Q: What surface of the target does this binder cover?

A: A mostly helical patch, rich in charged and polar side chains, on an XRE family transcriptional regulator from Alphaproteobacteria.

Q: The target sequence, possibly a single domain, is: MEIREIFAHNLRAARQARGLSQEELAHRADIDRTYISSLERRVYGASIDVVDRLASVLEMEASDLLKRPTVGNRLPSAEPPKPDK

The starting minibinder, 93 residues long, is: SPMHTLRVIDKALYAIMKDAGIDKDIIDDILNPVLEAVEEYGLNPKAIANVLKKAGVDAKLLLKIHEKRRPEIEKKSPEAVKILDEVFKIAAQ

Predicted structure:
Amino acid sequence: MEIREIFAHNLRAARQARGLSQEELAHRADIDRTYISSLERRVYGASIDVVDRLASVLEMEASDLLKRPTVGNRLPSAEPPKPDK
Amino acid sequence: SPMHTLRVIDKALYAIMKDAGIDKDIIDDILNPVLEAVEEYGLNPKAIANVLKKAGVDAKLLLKIHEKRRPEIEKKSPEAVKILDEVFKIAAQ
């Protein structure tokens, strides 16, 4: 699975898990809805800054949006477990 | 620019449909095919209007709401308002 596909899948899943429309996510991230739609439809690739901004709004780590989906299309959690340090 | 014109059209269509009482998730489901049509055919009023017709929107109601919002849309993009004028004219036929 290509990184653009991984990001699109994880972004949509995380947004839907929080009950956000594309417009609501776009508004919170100060990004156009057309850009959110393009990312989720895999038409466009996101910059590192955009990935970070979307992850912040979704209360996730940027790395979680780039993580390969596990079996069953599992959604990365909004607050992923942190390892004890 | 064409990207600015598209942004204005998208925001206007969203606002018009919200004013018409269309649920937020349904608006996304209508506007994503509009974006697909723009990607394939450009800012073509007929292509956009056809998407709206297939979605089953109340085009006459949307046209009335557009007429109220038209001055603010024109301020942002004269090109966008001209496209939307034609879109709703076609969709309301």

How do they meet?

A: Through the binder's first two helices. On the first, Arg7 and Asp10 form salt bridges with target Asp32 and Arg33. On the second, Lys24 and Glu39 pair with target Glu24 and Arg41. Every structure and binding outcome here comes from computation, not measurement.

Q: The first step changes binder Asp10 to Leu, Asn32 to Tyr, Leu35 to Asn and Glu39 to Trp. Is this a poorer binder?

A: Yes, it is predicted to be poorer, so the starting design remains the parent. The original residues supply salt bridges to target Arg33 and Arg41, hydrogen bonds to Gln22, Arg33 and Ser37, and packing against Thr34. The variant cannot be placed reliably, and no single mutation can be blamed.

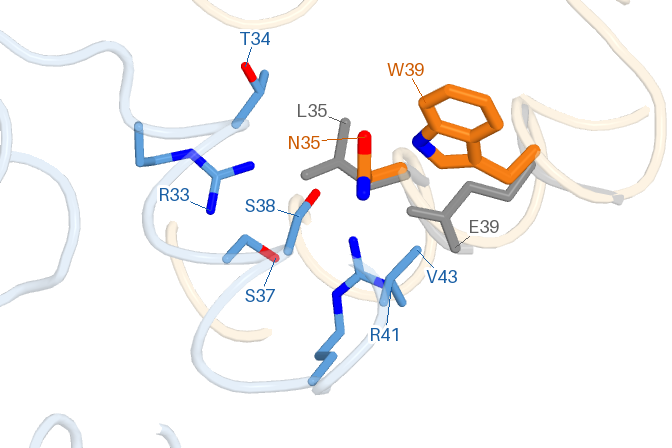
Binder Glu39 to Trp and Leu35 to Asn are overlaid on the parent's pose, old side chains gray and new orange, with target residues including Thr34 and Arg41 in blue. Throughout, dashed lines are the polar contacts of just the one model drawn; some don't hold up in repeat predictions, and the text doesn't count them.

Q: Where does binder Asp25 to Phe belong: stronger, weaker or unchanged?

A: Much stronger in the prediction, and it becomes the parent. On the second helix, aspartate only grazes target Ser21, whereas phenylalanine lies against the target's Gly19, Leu20 and Ser21. The ring probably buries loop surface that the small, charged side chain leaves open.

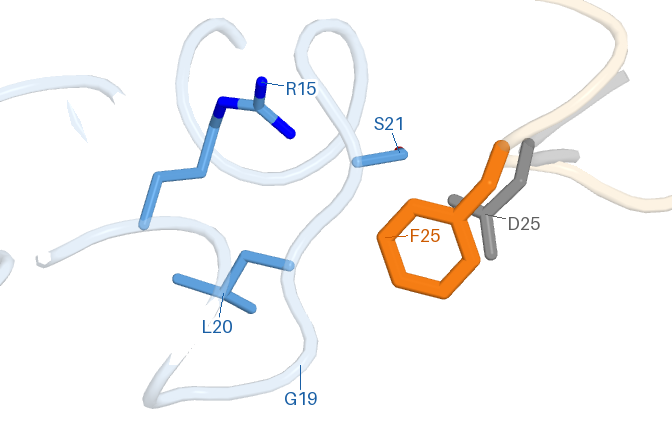
Binder Asp25 to Phe is shown beside target Gly19, Leu20 and Ser21.

Q: With Leu35 to His, does the binder hold on less well?

A: Yes, less well by prediction, so leucine stays. Histidine keeps this second-helix position's contact with target Thr34 and adds hydrogen bonds to Ser37 and Arg41. Those bonds may not repay the cost of taking polar groups out of water.

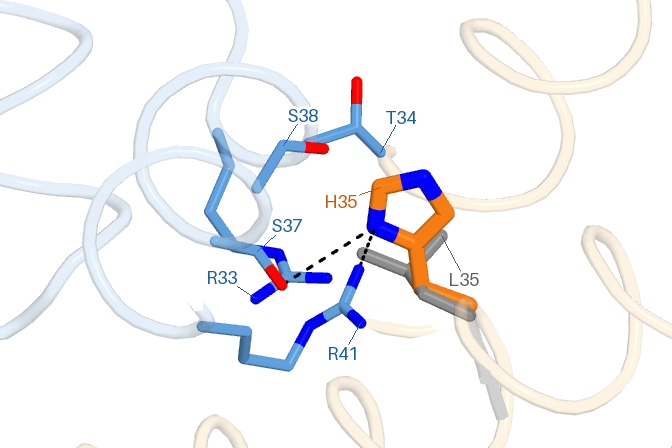
Binder Leu35 to His is shown near target Thr34, Ser37 and Arg41.

Q: Would binder Leu35 to Asp leave binding unaffected?

A: No, predicted binding rises, and the mutation is kept. Packing against target Thr34 gives way to a salt bridge with Arg33 and a hydrogen bond to Ser37, suggesting that negative charge suits this spot. Binder Lys11 also pairs with target Glu23, while binder Asn32 trades its hydrogen bond to target Arg33 for contact with Arg41.

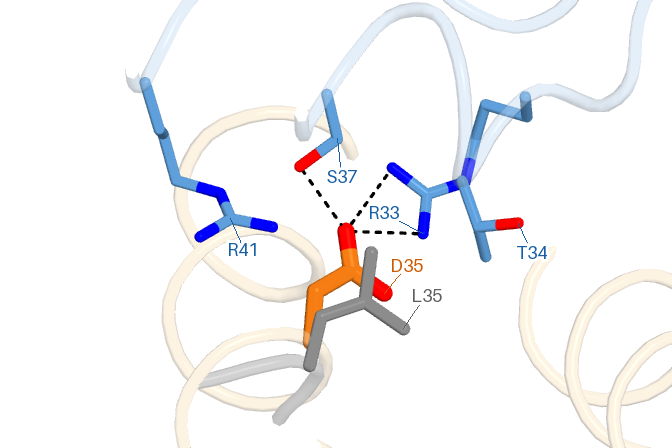
Binder Leu35 to Asp is shown near target Arg33, Thr34 and Ser37.

Q: Is binding better after returning binder Phe25 to Asp?

A: No, it is predicted to be worse, and phenylalanine stays. Aspartate makes no lasting contact with the target loop, which supports the idea that the ring's packing matters.

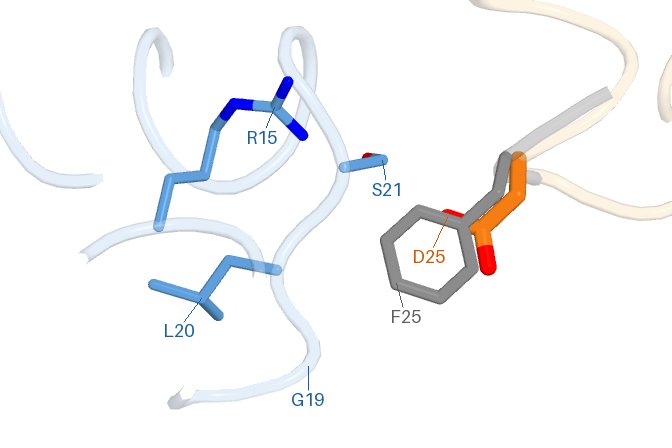
Binder Phe25 to Asp is shown beside target Gly19, Leu20 and Ser21.

Q: Which way does binding move with binder His66 to Tyr?

A: The prediction stays about flat, and the parent stands. This position is on the fourth helix, where neither side chain steadily touches the target.

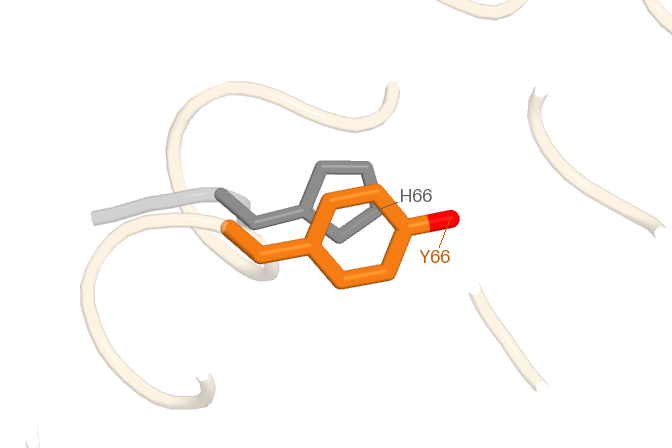
Binder His66 to Tyr is shown with no target residue near enough to draw.

Q: Does Glu39 to Arg make the binder poorer?

A: No, it is modelled as about equivalent and is not adopted. On the second helix, glutamate's salt bridge to target Arg41 is replaced by packing against Val43. Binder Glu36 now pairs with that target arginine, which may compensate.

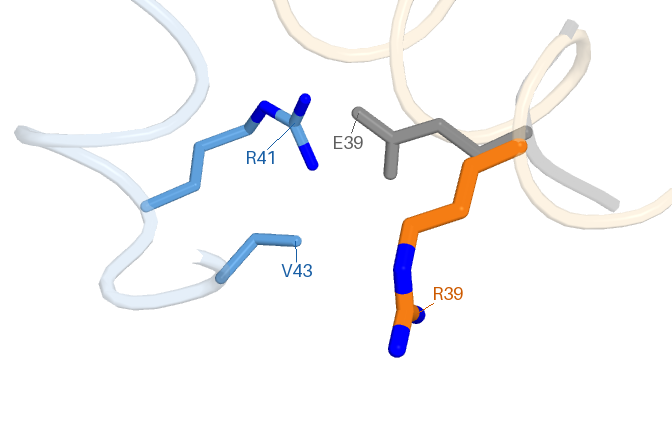
Binder Glu39 to Arg is shown with target Arg41 and Val43.

Q: How would you class binder Arg7 to Glu, Tyr14 to Phe, Leu31 to Ala and Glu36 to Lys together: stronger, weaker or unchanged?

A: Far weaker in the prediction, so all are discarded. Position 7 loses its salt bridge to target Asp32, and positions 31 and 36 almost lose touch with target Arg33 and Arg41. Binder Phe14 still meets target Glu23 and adds Arg33, while binder Lys18 replaces Lys11 as that glutamate's partner. The two charge reversals plausibly hurt, but this step isolates neither.

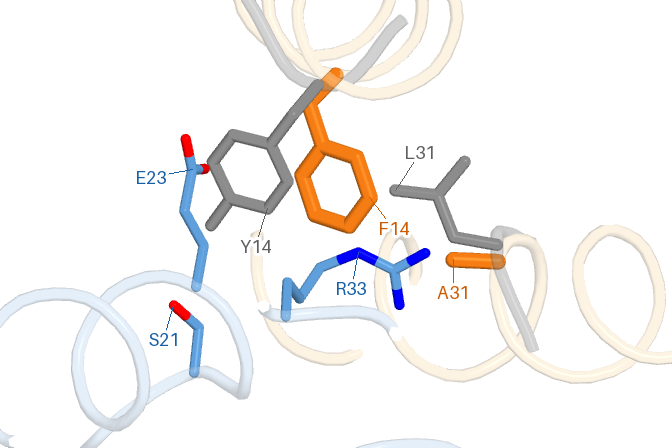
Binder Tyr14 to Phe and Leu31 to Ala are shown with target Ser21, Glu23 and Arg33.

Q: Does the design bind less well with its Asp29 changed to Asn?

A: No, it is expected to bind about as well, and aspartate stays. This second-helix residue only brushes target Arg12, so there seems little to lose when asparagine makes no steady contact.

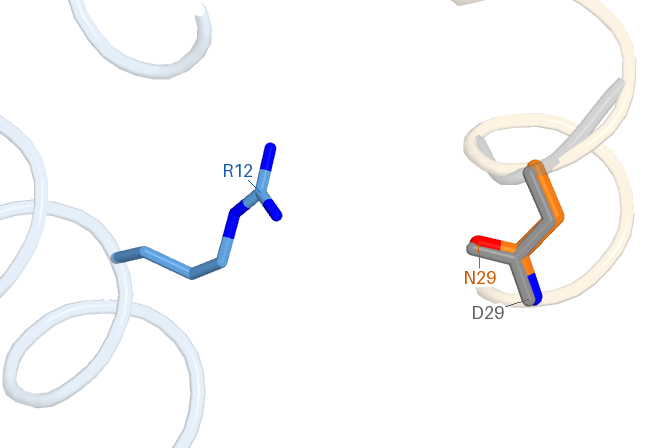
Binder Asp29 to Asn is shown near target Arg12.

Q: Is it true that binder Asp10 to Glu makes no difference?

A: No, predicted binding drops sharply, and the mutation is rejected. Glutamate keeps the salt bridge to target Arg33 but loses the packing against Thr34. Binder Tyr14 and Lys24 also stop packing against target Glu23 and Glu24. The charge is the same, so the extra length probably disturbs the fit.

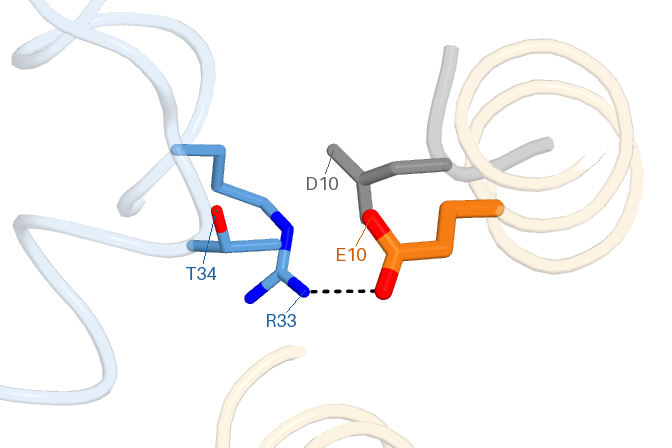
Binder Asp10 to Glu is shown with target Arg33 and Thr34.

Q: Does binder Lys24 to Pro improve binding, or not?

A: Computed binding is essentially unchanged, and lysine stays. Lysine pairs with target Glu24, hydrogen-bonds to the Gly19 backbone and rests against Ser21, while proline merely skims Ser21. The contacts do not explain why that loss is tolerated.

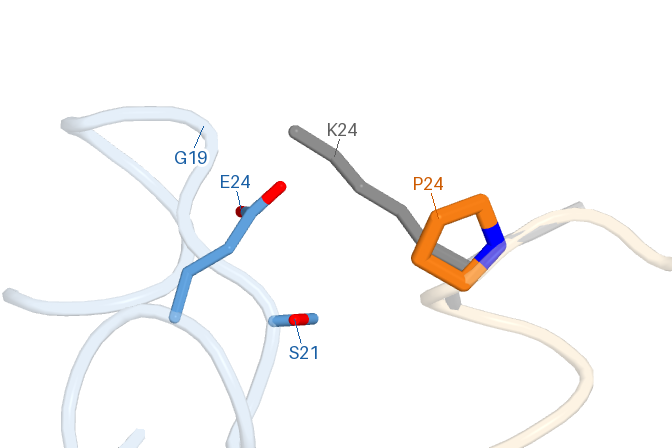
Binder Lys24 to Pro is shown beside target Gly19, Ser21 and Glu24.

Q: In which direction does binder Leu31 to Ala take binding?

A: Downward, by prediction, so leucine is retained. It reaches from the second helix to lie against target Arg33, which alanine can scarcely touch. Arginine's hydrocarbon stem offers a packing surface, and losing that contact is the likely cost.

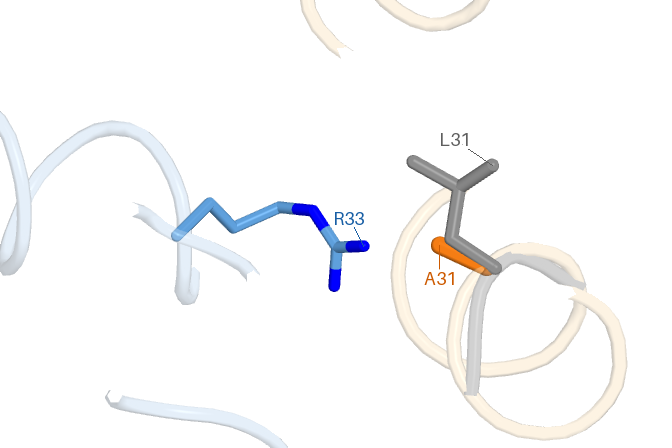
Binder Leu31 to Ala is shown with target Arg33.

Q: Is the binder with Asp35 to Trp poorer than the parent?

A: Yes, it is predicted to be far poorer and is dropped. Tryptophan removes the carboxylate that engages target Arg33 and Ser37, and may be too bulky. No dependable pose emerges, so its own contacts are unknown.

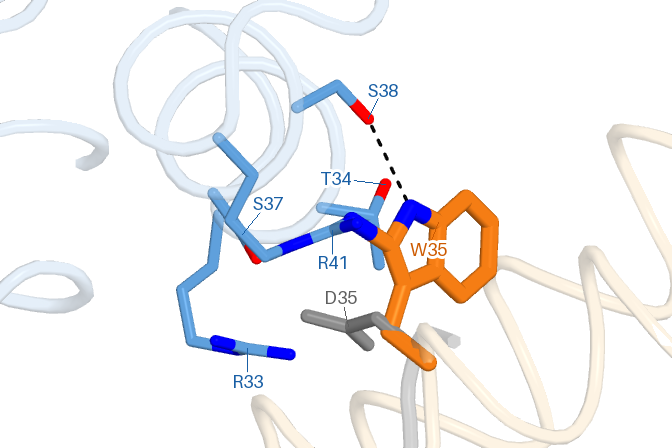
Binder Asp35 to Trp is shown near target Arg33, Ser37 and Arg41.

Q: Stronger, weaker or unchanged for binder Lys24 to Glu, Phe25 to Ser, Asp35 to Met and Glu39 to Asp?

A: Predicted binding is much weaker, and the parent stands. The variant's placement is uncertain. It gives up both the ring on the target loop and a charge facing target Arg33, and may set an acid against target Glu24. Any of these could contribute.

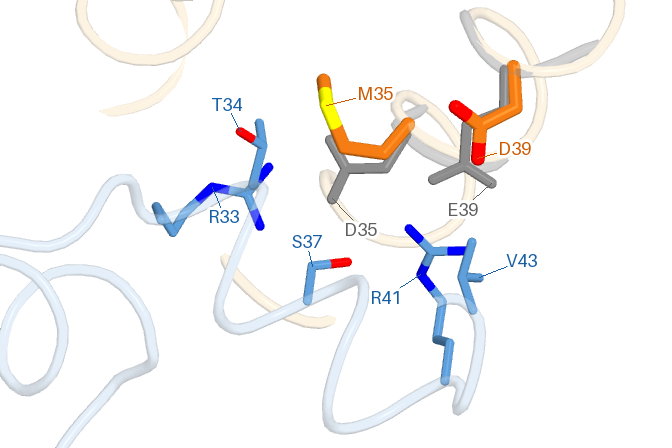
Binder Asp35 to Met and Glu39 to Asp are overlaid on the parent's pose near target Arg33, Ser37 and Arg41.

Q: Does the design bind less well after its Leu31 changes to Lys?

A: No, about as well in the model, though leucine stays. Lysine still lies against target Arg33 despite their like charges. Set beside the alanine result, this suggests that reach matters more here than charge.

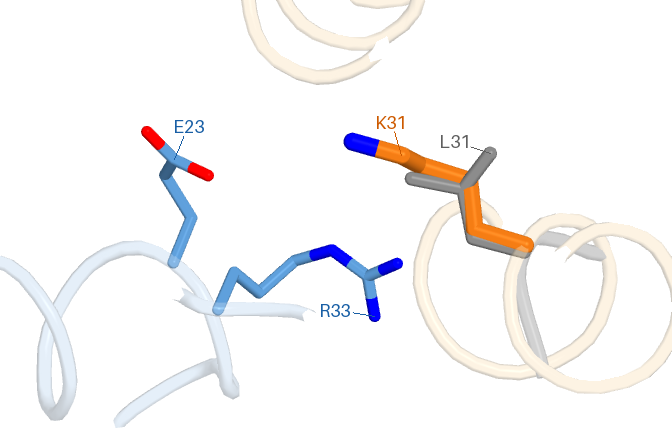
Binder Leu31 to Lys is shown with target Glu23 and Arg33.

Q: Would binder Lys11 to Tyr, Asn32 to Asp, Glu39 to Arg and Leu52 to Ile leave binding unaffected?

A: No, predicted binding rises, and all four are kept. Binder Asp32 preserves the hydrogen bonds to target Gln22 and Ser37 and the contact with Arg41, adding a salt bridge to Arg12. Binder Tyr11 packs against target Glu23 in place of lysine's salt bridge. Binder Arg39 again meets target Val43 as binder Glu36 pairs with target Arg41. Position 52, on the third helix, makes no steady contact either way. The bridge to target Arg12 is a plausible contributor, but only Glu39 to Arg has a step of its own, with little effect.

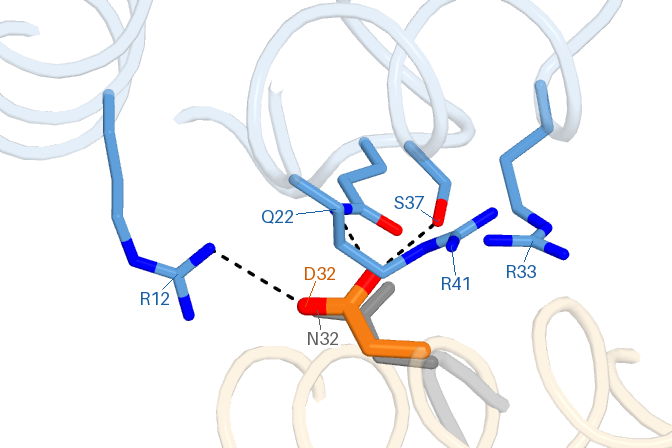
Binder Asn32 to Asp is shown with target Arg12, Gln22, Ser37 and Arg41.

Q: Which design comes out best?

A: This latest one, predicted to bind far better than the start. It carries Lys11 to Tyr, Asp25 to Phe, Asn32 to Asp, Leu35 to Asp, Glu39 to Arg and Leu52 to Ile.

Its sequence is: SPMHTLRVIDYALYAIMKDAGIDKFIIDDILDPVDEAVREYGLNPKAIANVIKKAGVDAKLLLKIHEKRRPEIEKKSPEAVKILDEVFKIAAQ

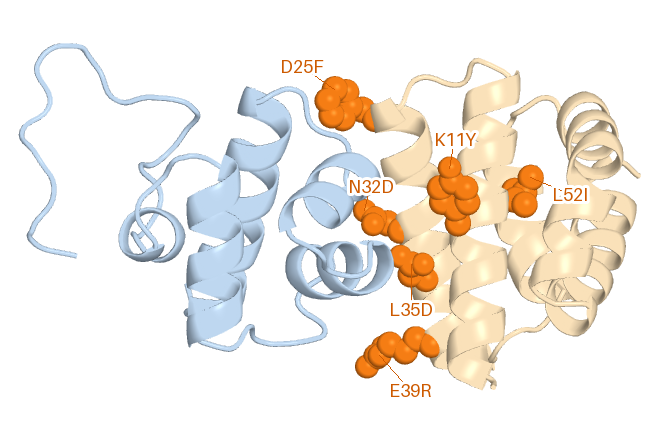
The final complex shows the target in pale blue and the binder in pale orange, with side chains that differ from the start as orange spheres.

Q: So what does this target want from a binder?

A: The predictions favor an acidic second helix facing the target's arginines. In the final model, binder Asp28 pairs with target Arg15, binder Asp29 and Asp32 with target Arg12, binder Asp35 with target Arg33, and binder Glu36 with target Arg41. They also favor phenylalanine at binder position 25 to cover the target loop, and a side chain at 31 long enough to reach target Arg33. On the first helix, a short acid suits position 10, while Arg7 pairs with target Asp32 and two tyrosines rest against target Glu23.

Binder positions 24, 29, 39 and 66 tolerate the single mutations tried. The predictions argue against lengthening Asp10, trimming Leu31, giving up Phe25, or putting histidine or tryptophan at 35.